# Mutating a minibinder against a LytR/CpsA/Psr regulator C-terminal domain

The binder covers a helical face and a neighbouring loop on its target, a LytR/CpsA/Psr regulator C-terminal domain-containing protein from unclassified Gemmatimonadota. All structures and outcomes here are computed predictions, untested by experiment.

Target sequence: MPGEGRDGGPRVTVEVLNASGKPGLAKIATRLLRRAGIDVLTFRNAPDSVGALDSTRILVRRGGSPVGERIRKALGTGRVAVEPDARRLLDASVLLGADFAPPRLEFHP

Starting binder, 66 residues: SIADMSEDERFTMTIAEYYFDQFEEQYREAGNTGPPTDDDLRRFRRVLAAHDPDGARVMKKYYGLP

Modelled complex:
Amino acid sequence: MPGEGRDGGPRVTVEVLNASGKPGLAKIATRLLRRAGIDVLTFRNAPDSVGALDSTRILVRRGGSPVGERIRKALGTGRVAVEPDARRLLDASVLLGADFAPPRLEFHP
Amino acid sequence: SIADMSEDERFTMTIAEYYFDQFEEQYREAGNTGPPTDDDLRRFRRVLAAHDPDGARVMKKYYGLP
């Protein structure tokens, strides 16, 4: 396996599209991915043509399922599908669905 | 001032506000009826700092948390 994160391993590049119907989740997912050493090139709301998704999708554009599984581990959810598209010039598209659950921190009294 | 926030700070603040909402939800779920005390807010910042140090810093700077 290539190195973990940014210590000399191959760079995994992604875009993040928020199709969850919940505002602000693209920024949170981007922070999670970047902390896992994944290079988020862009993050934004998904176009209306995508519609709201119940389930997060991780579309691998270059490479194979191991790239997608690394992304899924960093997000905590998502279904990986290999859907190549050389025109995107990135490794994966992350379509955040309503099932994306950002970390829940415990603020004990 | 908030008008002077850099783009990176605004990005970080959005995320920190998400966690502040979690804190407020948990605070109410614990049966608290008043506003959080300074000790509660210090605990919030300490927990956030372990997860997102930049978030804890911008919250202190722009929200005026203790």
């Amino acid at each position: 396996m290539p190195g973990e994160g940014r210590d000399g391993g191959p760079r995994v590049t992604v875009e993040v599209l928020n199709a969850s119907g919940k505002p602000g989740l693209a920024k949170i997912a981007t922070r999670l991915l970047r902390r896992a050493g994944i290079d988020v090139l862009t993050f934004r709301n998904a176009p209306d043509s995508v519609g709201a998704l119940d389930s997060t999708r991780i579309l691998v554009r270059r490479g194979g399922s191991p790239v997608g599984e690394r992304i899924r581990k960093a997000l905590g959810t998502g279904r990986v599908a290999v859907e190549p598209d050389a025109r995107r010039l990135l490794d994966a598209s992350v379509l955040l669905g309503a099932d994306f659950a950002p970390p829940r921190l415990e603020f004990h009294p | 001032s908030i008008a002077d926030m850099s783009e990176d700070e605004r990005f970080t603040m959005t995320i920190a506000e998400y966690y502040f909402d979690q804190f407020e939800e948990q605070y109410r779920e614990a049966g608290n009826t008043g506003p959080p005390t300074d000790d509660d807010l210090r605990r919030f910042r300490r927990v956030l700092a372990a997860h997102d140090p930049d978030g804890a810093r911008v919250m202190k700077k722009y929200y005026g948390l203790p």

The target helix presents Lys27, Ile28, Thr30, Arg31 and Arg35, while the loop runs from Pro102 to Pro109. Every mutation is in the binder, and each variant is compared with the incumbent, the best design so far.

## Thr12Asp, Thr14Glu and His51Lys

Mutating threonine 12 to aspartate, threonine 14 to glutamate and histidine 51 to lysine is predicted to make binding less avid. In the incumbent, Thr12 hydrogen-bonds to target Arg31, Thr14 rests against target Lys27, and His51 meets target Arg35, Pro103 and Leu105. The variant cannot be placed reliably, so its contacts offer no explanation.

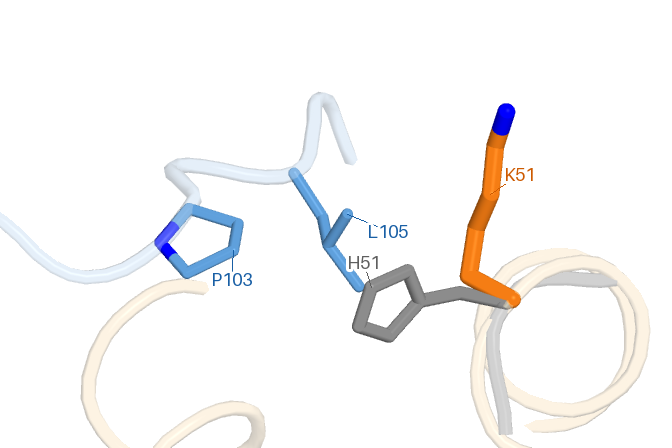
Histidine 51 to lysine near target Pro103 and Leu105, overlaid on the earlier pose, with the old side chain gray, the new one orange and target residues blue. Here and below, any dashes link polar atoms that lie close in one sampled model; the text follows the consensus of the predictions, so the two can differ.

## Tyr18Trp and Tyr19Phe

Per the model, tyrosine 18 to tryptophan with tyrosine 19 to phenylalanine probably impairs recognition. Tyr18 lies against target Ile28 and Pro102, and Tyr19 against target Leu105. No dependable pose emerges for the variant. Tryptophan may be too bulky here, but the loss of the Tyr19 hydroxyl is not tested separately.

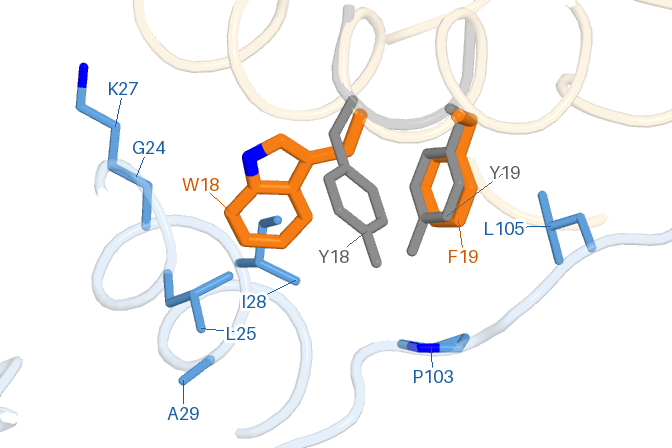
Both tyrosine mutations, overlaid on the earlier pose, near target Lys27, Ile28, Pro103 and Leu105.

## Gln22Asn, Arg43Asn and Phe44Tyr

Predicted binding after glutamine 22 to asparagine, arginine 43 to asparagine and phenylalanine 44 to tyrosine is about unchanged. The shorter Asn22 loses the hydrogen bonds to the backbone of target Pro103 and Leu105. Binder position 43 shifts its hydrogen bond from the backbone of target His108 to that of Phe107. Tyr44 still contacts Phe107 and binder Gln26 joins it, perhaps compensating. The incumbent stays.

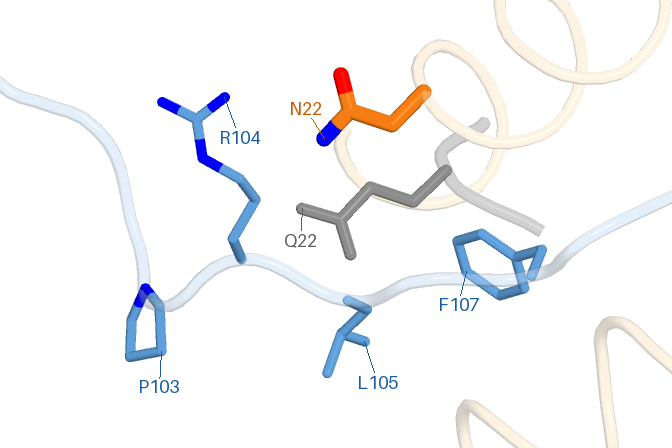
Glutamine 22 to asparagine beside target Pro103, Arg104, Leu105 and Phe107.

## Tyr18Val

Modelled binding under tyrosine 18 to valine is improved. Valine retains the contacts with target Ile28 and Pro102, so the ring is unnecessary for them. A compact hydrophobic side chain plausibly lets the binder's first helix sit more comfortably between the target's helix and loop. This variant becomes the incumbent.

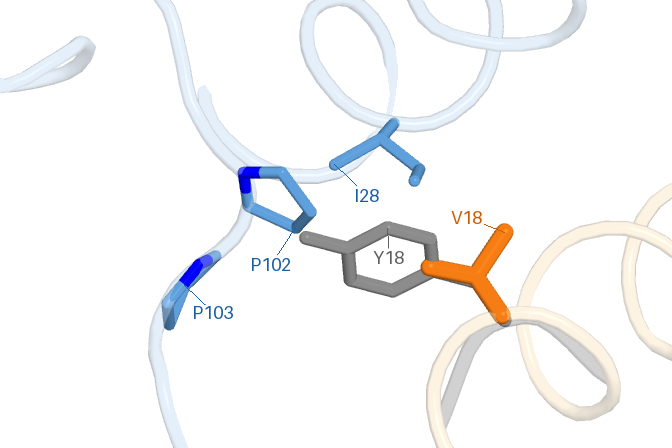
Tyrosine 18 to valine beside target Ile28, Pro102 and Pro103.

## Thr12Asp and Tyr63Leu

Threonine 12 to aspartate with tyrosine 63 to leucine is expected to strengthen binding. The hydrogen bond to target Arg31 becomes a salt bridge, which suits this positively charged helix. Position 63, in the binder's third helix, has no persistent target contact either way. The salt bridge is the more visible explanation, but neither mutation is isolated. Both are carried forward.

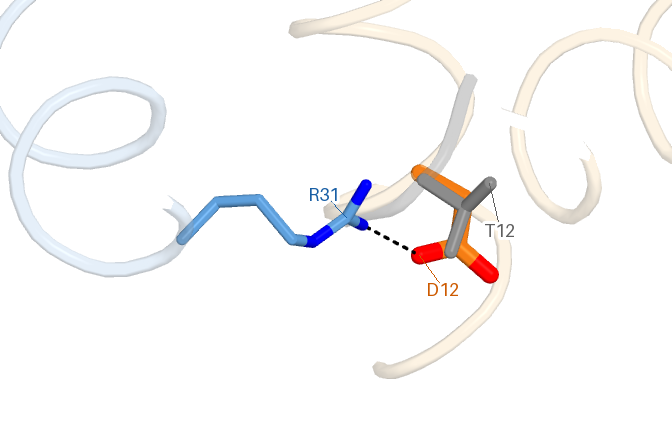
Threonine 12 to aspartate beside target Arg31.

## Phe11Glu, Tyr19Trp and His51Val

The variant with phenylalanine 11 to glutamate, tyrosine 19 to tryptophan and histidine 51 to valine is predicted to bind far worse. Phe11 covers target Lys27, Thr30 and Phe43, whereas Glu11 only grazes target Pro23 and Gly24. Trp19 reaches target Phe107, but Val51 keeps only target Leu105. Binder Asp12 and Asp54 gain salt bridges, which apparently cannot replace the lost packing.

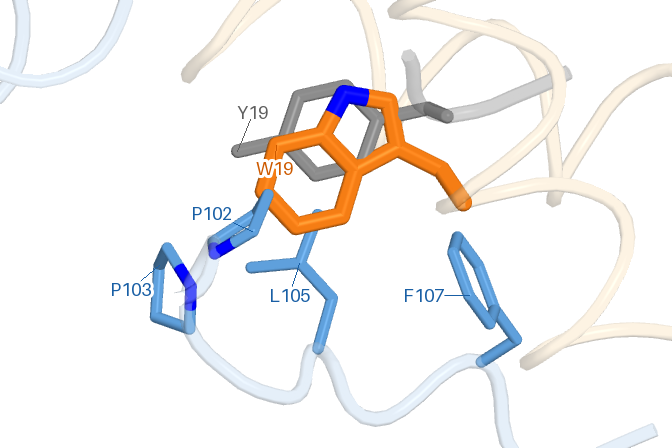
Tyrosine 19 to tryptophan among target Pro102, Pro103, Leu105 and Phe107.

## Phe11Leu, Gln22Glu and His51Lys

Combining phenylalanine 11 to leucine, glutamine 22 to glutamate and histidine 51 to lysine is likely to make binding much less avid. The variant has no trustworthy pose, leaving the cause open. Chemically, it removes the ring beside target Phe43, loses the amide that donates hydrogen bonds to the target loop, and introduces a positive charge near target Arg35.

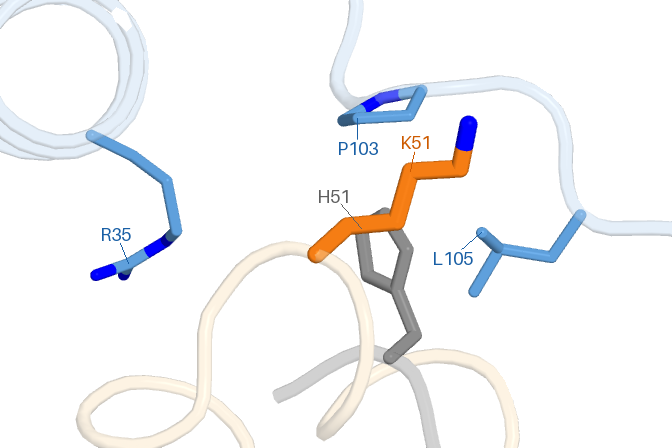
Histidine 51 to lysine near target Arg35, Pro103 and Leu105.

## Ile15Pro

Per the model, isoleucine 15 to proline probably impairs recognition. Ile15 spans target Lys27, Ile28 and Arg31, while proline reaches only Ile28. Binder Thr14 also loses its hydrogen bond to Lys27, and binder Asp52 its salt bridge to target Arg35. Proline lacks a backbone amide hydrogen, so it may distort the helix as well as covering less surface.

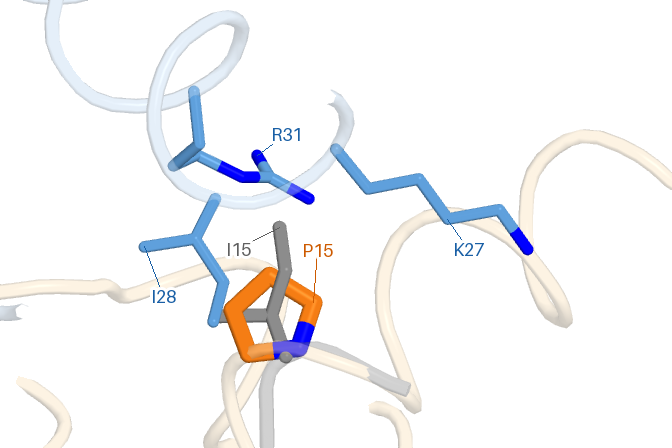
Isoleucine 15 to proline against target Lys27, Ile28 and Arg31.

## Asp38Ala, Asp39Ala and Gly55Ala

After aspartate 38 to alanine, aspartate 39 to alanine and glycine 55 to alanine, predicted binding is improved. None of these positions contacts the target steadily, although binder Tyr19 now reaches target Pro102. Alanine favors helices, so the effect may come from steadying the binder's second and third helices. All three mutations enter the incumbent.

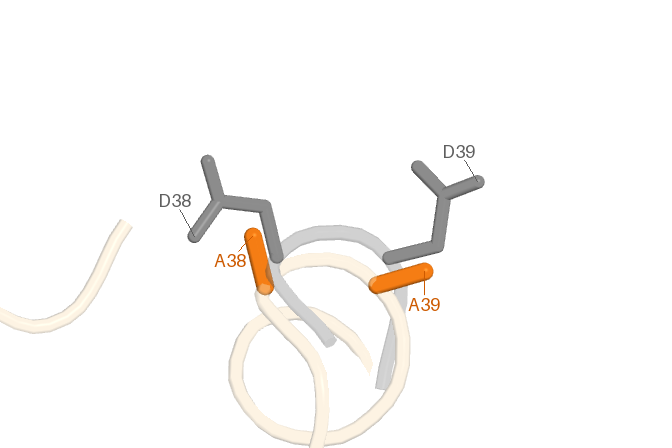
Aspartates 38 and 39 to alanine, with no target residue close enough to draw.

## Phe11Thr, His51Phe and Pro53Glu

Computed binding under phenylalanine 11 to threonine, histidine 51 to phenylalanine and proline 53 to glutamate is severely impaired. Thr11 only brushes target Gly24 and Lys27, and binder Asp12 switches from target Arg31 to Lys27. Phe51 spreads onto target Arg31 and Leu32, while Glu53 remains marginal. The binder appears to shift, and broader packing at position 51 does not rescue it.

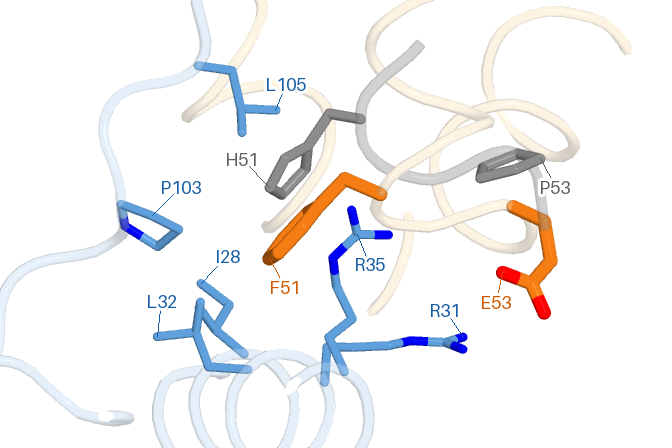
Histidine 51 to phenylalanine and proline 53 to glutamate near target Arg31, Leu32, Arg35 and Leu105.

## Phe11Ile and Phe23Trp

Phenylalanine 11 to isoleucine with phenylalanine 23 to tryptophan is expected to weaken binding greatly. Ile11 keeps target Phe43 but loses target Lys27 and Thr30. Trp23 holds target Phe107 and adds Pro109. Position 11 may therefore need the breadth of a ring as well as hydrophobicity, though a cost from the tryptophan cannot be excluded.

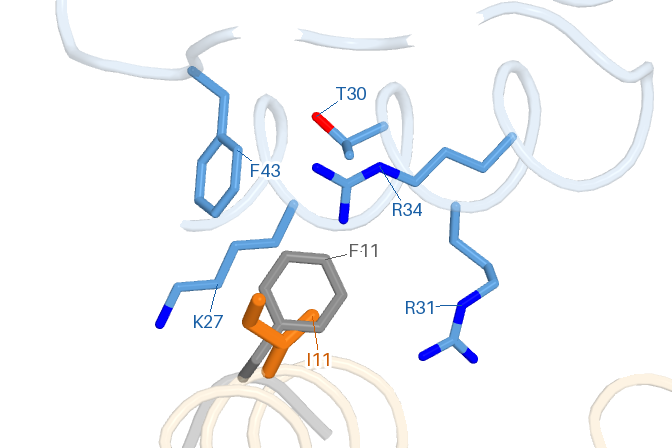
Phenylalanine 11 to isoleucine near target Lys27, Thr30 and Phe43.

## Gln22Tyr, Gln26Phe and His51Trp

The variant with glutamine 22 to tyrosine, glutamine 26 to phenylalanine and histidine 51 to tryptophan binds far worse in the model. Both glutamines' hydrogen bonds to the target's Pro103–Phe107 backbone disappear. Tyr22 turns toward target Pro23, Leu25 and Pro102, Phe26 lies along the loop, and Trp51 retains only target Pro103. Rings seem to be poor substitutes for amides against exposed backbone.

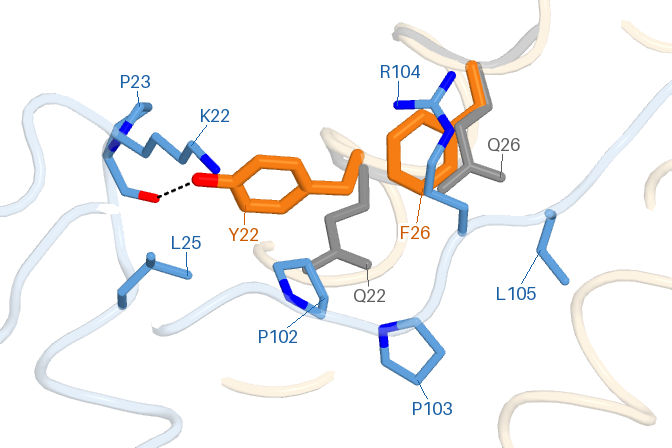
Glutamine 22 to tyrosine and glutamine 26 to phenylalanine near target Pro23, Pro102, Arg104 and Leu105, with the old binder overlaid on the new pose.

## Asn32Tyr, Asp40Gln and Asp54Ala

With asparagine 32 to tyrosine, aspartate 40 to glutamine and aspartate 54 to alanine, binding is likely to be more avid. Tyr32, in a binder loop, gains contact with target Pro109, as does binder Phe23. Gln40 just reaches that proline, and Ala54 gives up a marginal contact with target Arg31. Aromatic rings pack well against proline, which may explain the gain. The three mutations are carried forward together.

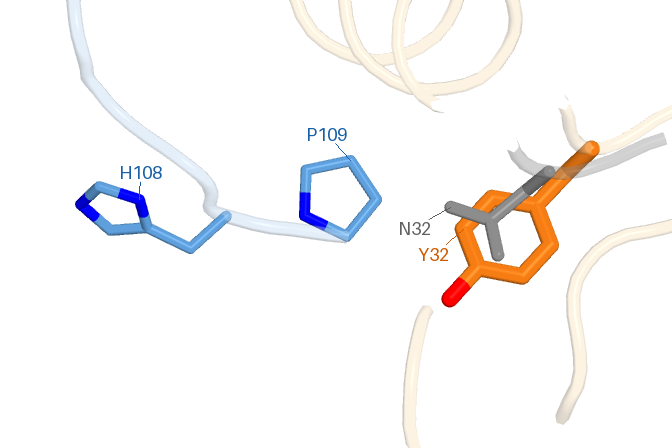
Asparagine 32 to tyrosine beside target His108 and Pro109.

## Thr14Val, Val18Tyr and Val47Thr

Per the model, threonine 14 to valine, valine 18 to tyrosine and valine 47 to threonine probably impair recognition severely. Val14 cannot hydrogen-bond to target Lys27, and Thr47 puts a hydroxyl beside target Phe107. Tyr18 loses valine's contact with target Gly24, while binder Tyr19 loses target Ile28, Pro102 and Pro103. This fits crowding at position 18, although all three mutations may contribute.

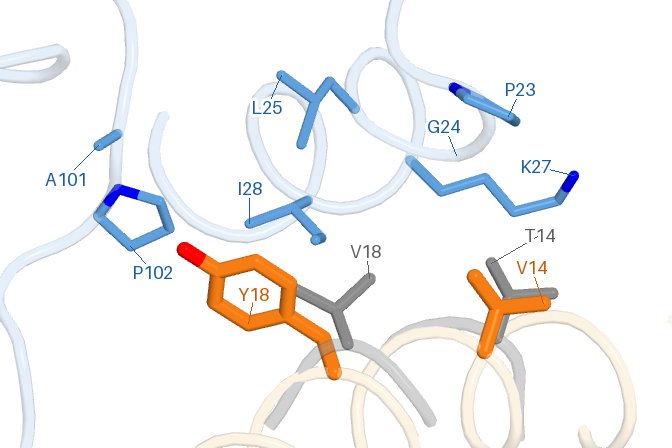
Valine 18 to tyrosine and threonine 14 to valine near target Gly24, Lys27, Ile28 and Pro102.

## Arg43His, Phe44Leu and Asp52Thr

Predicted binding after arginine 43 to histidine, phenylalanine 44 to leucine and aspartate 52 to threonine is sharply reduced. His43 and Leu44 still contact target Phe107, but the reach to target His108 is gone. Thr52 trades salt bridges with target Arg31 and Arg35 for a hydrogen bond to Arg31. Since an earlier variant tolerates other changes at binder positions 43 and 44, the lost charge at 52 is a reasonable suspect.

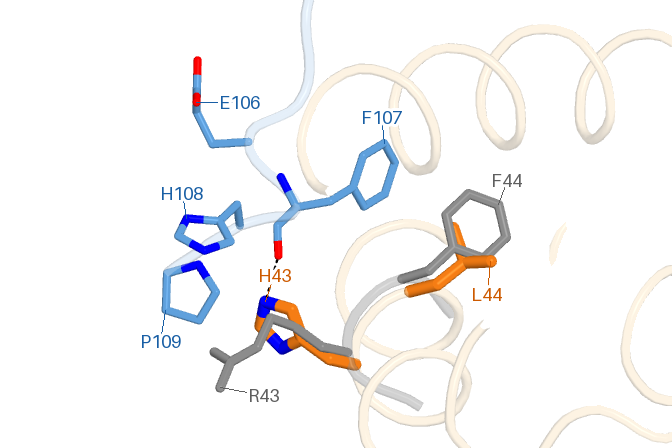
Arginine 43 to histidine and phenylalanine 44 to leucine beside target Phe107 and His108.

## Ile15Asn, Tyr32Ala and Gln40Ile

Modelled binding under isoleucine 15 to asparagine, tyrosine 32 to alanine and glutamine 40 to isoleucine is heavily impaired. Like proline, Asn15 keeps only target Ile28, and binder Asp12 moves from target Arg31 to Lys27. Ala32 no longer reaches target Pro109, though Ile40 does. Packing thins at both ends of the interface, and either loss could matter.

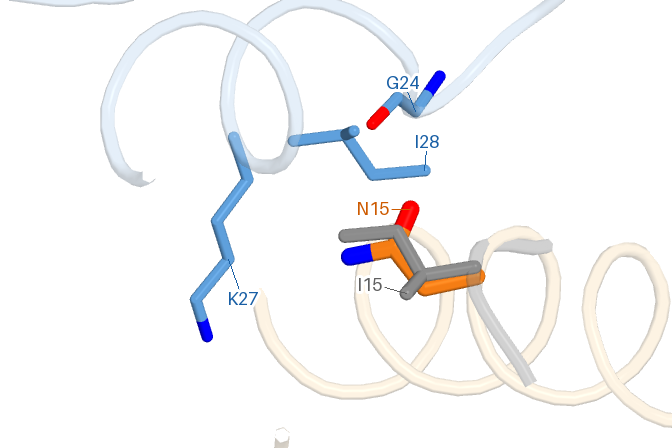
Isoleucine 15 to asparagine near target Gly24, Lys27 and Ile28, with the old binder overlaid on the new pose.

## Tyr32Phe

Tyrosine 32 to phenylalanine is expected to leave binding about unchanged. Either ring rests on target Pro109, suggesting that the hydroxyl contributes little. The incumbent keeps its tyrosine.

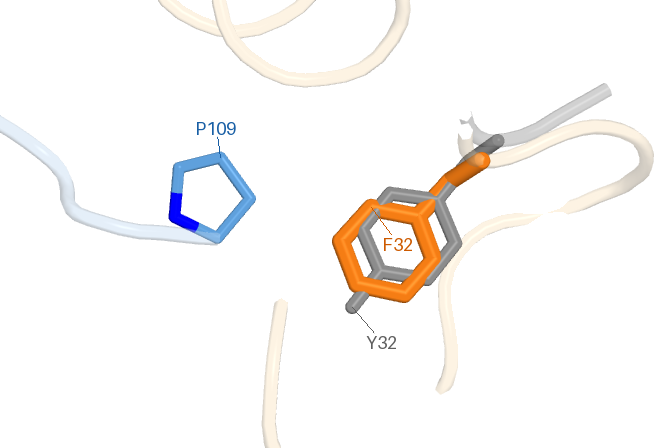
Tyrosine 32 to phenylalanine beside target Pro109.

## The final design and what the target wants

The best design carries Asp12, Val18, Tyr32, Ala38, Ala39, Gln40, Ala54, Ala55 and Leu63. It is predicted to bind far better than the start, with a confidently modelled interface.

Final binder: SIADMSEDERFDMTIAEVYFDQFEEQYREAGYTGPPTAAQLRRFRRVLAAHDPAAARVMKKYLGLP

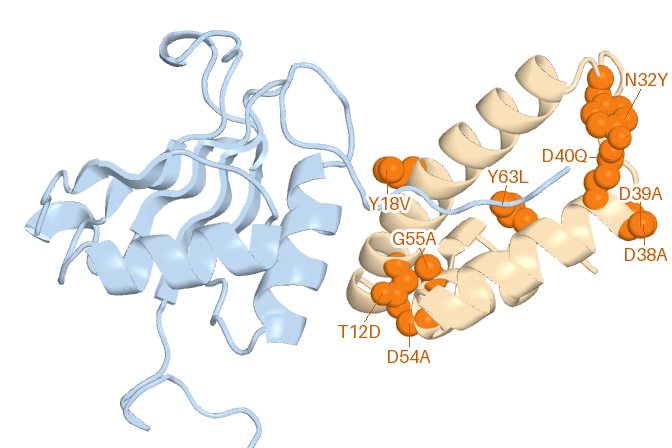
The final complex, with the target pale blue, the binder pale orange and side chains that differ from the start as orange spheres.

Against the target helix, the predictions favor a broad aromatic ring at binder position 11, a hydrogen-bonding threonine at 14, hydrophobic isoleucine at 15 and compact valine at 18. Aspartates at binder positions 12 and 52 complement target Arg31 and Arg35.

Along the target loop, they favor binder Tyr19 and His51 against target Pro103 and Leu105, and nonpolar surface from binder Phe23, Phe44 and Val47 around target Phe107. Either tyrosine or phenylalanine at binder position 32 suits target Pro109. Binder Gln22, Gln26 and Arg43 hydrogen-bond to the loop backbone, with some tolerance for asparagine at 22 and 43, and binder Glu29 pairs with target Arg104. Away from the interface, helix-forming alanines appear useful.

The predictions argue against large rings at binder position 18, proline or a small polar residue at 15, and rings in place of the loop-binding glutamines. Every variant replacing binder Phe11 or His51 also fares worse, although those mutations always come with others and their individual costs remain uncertain.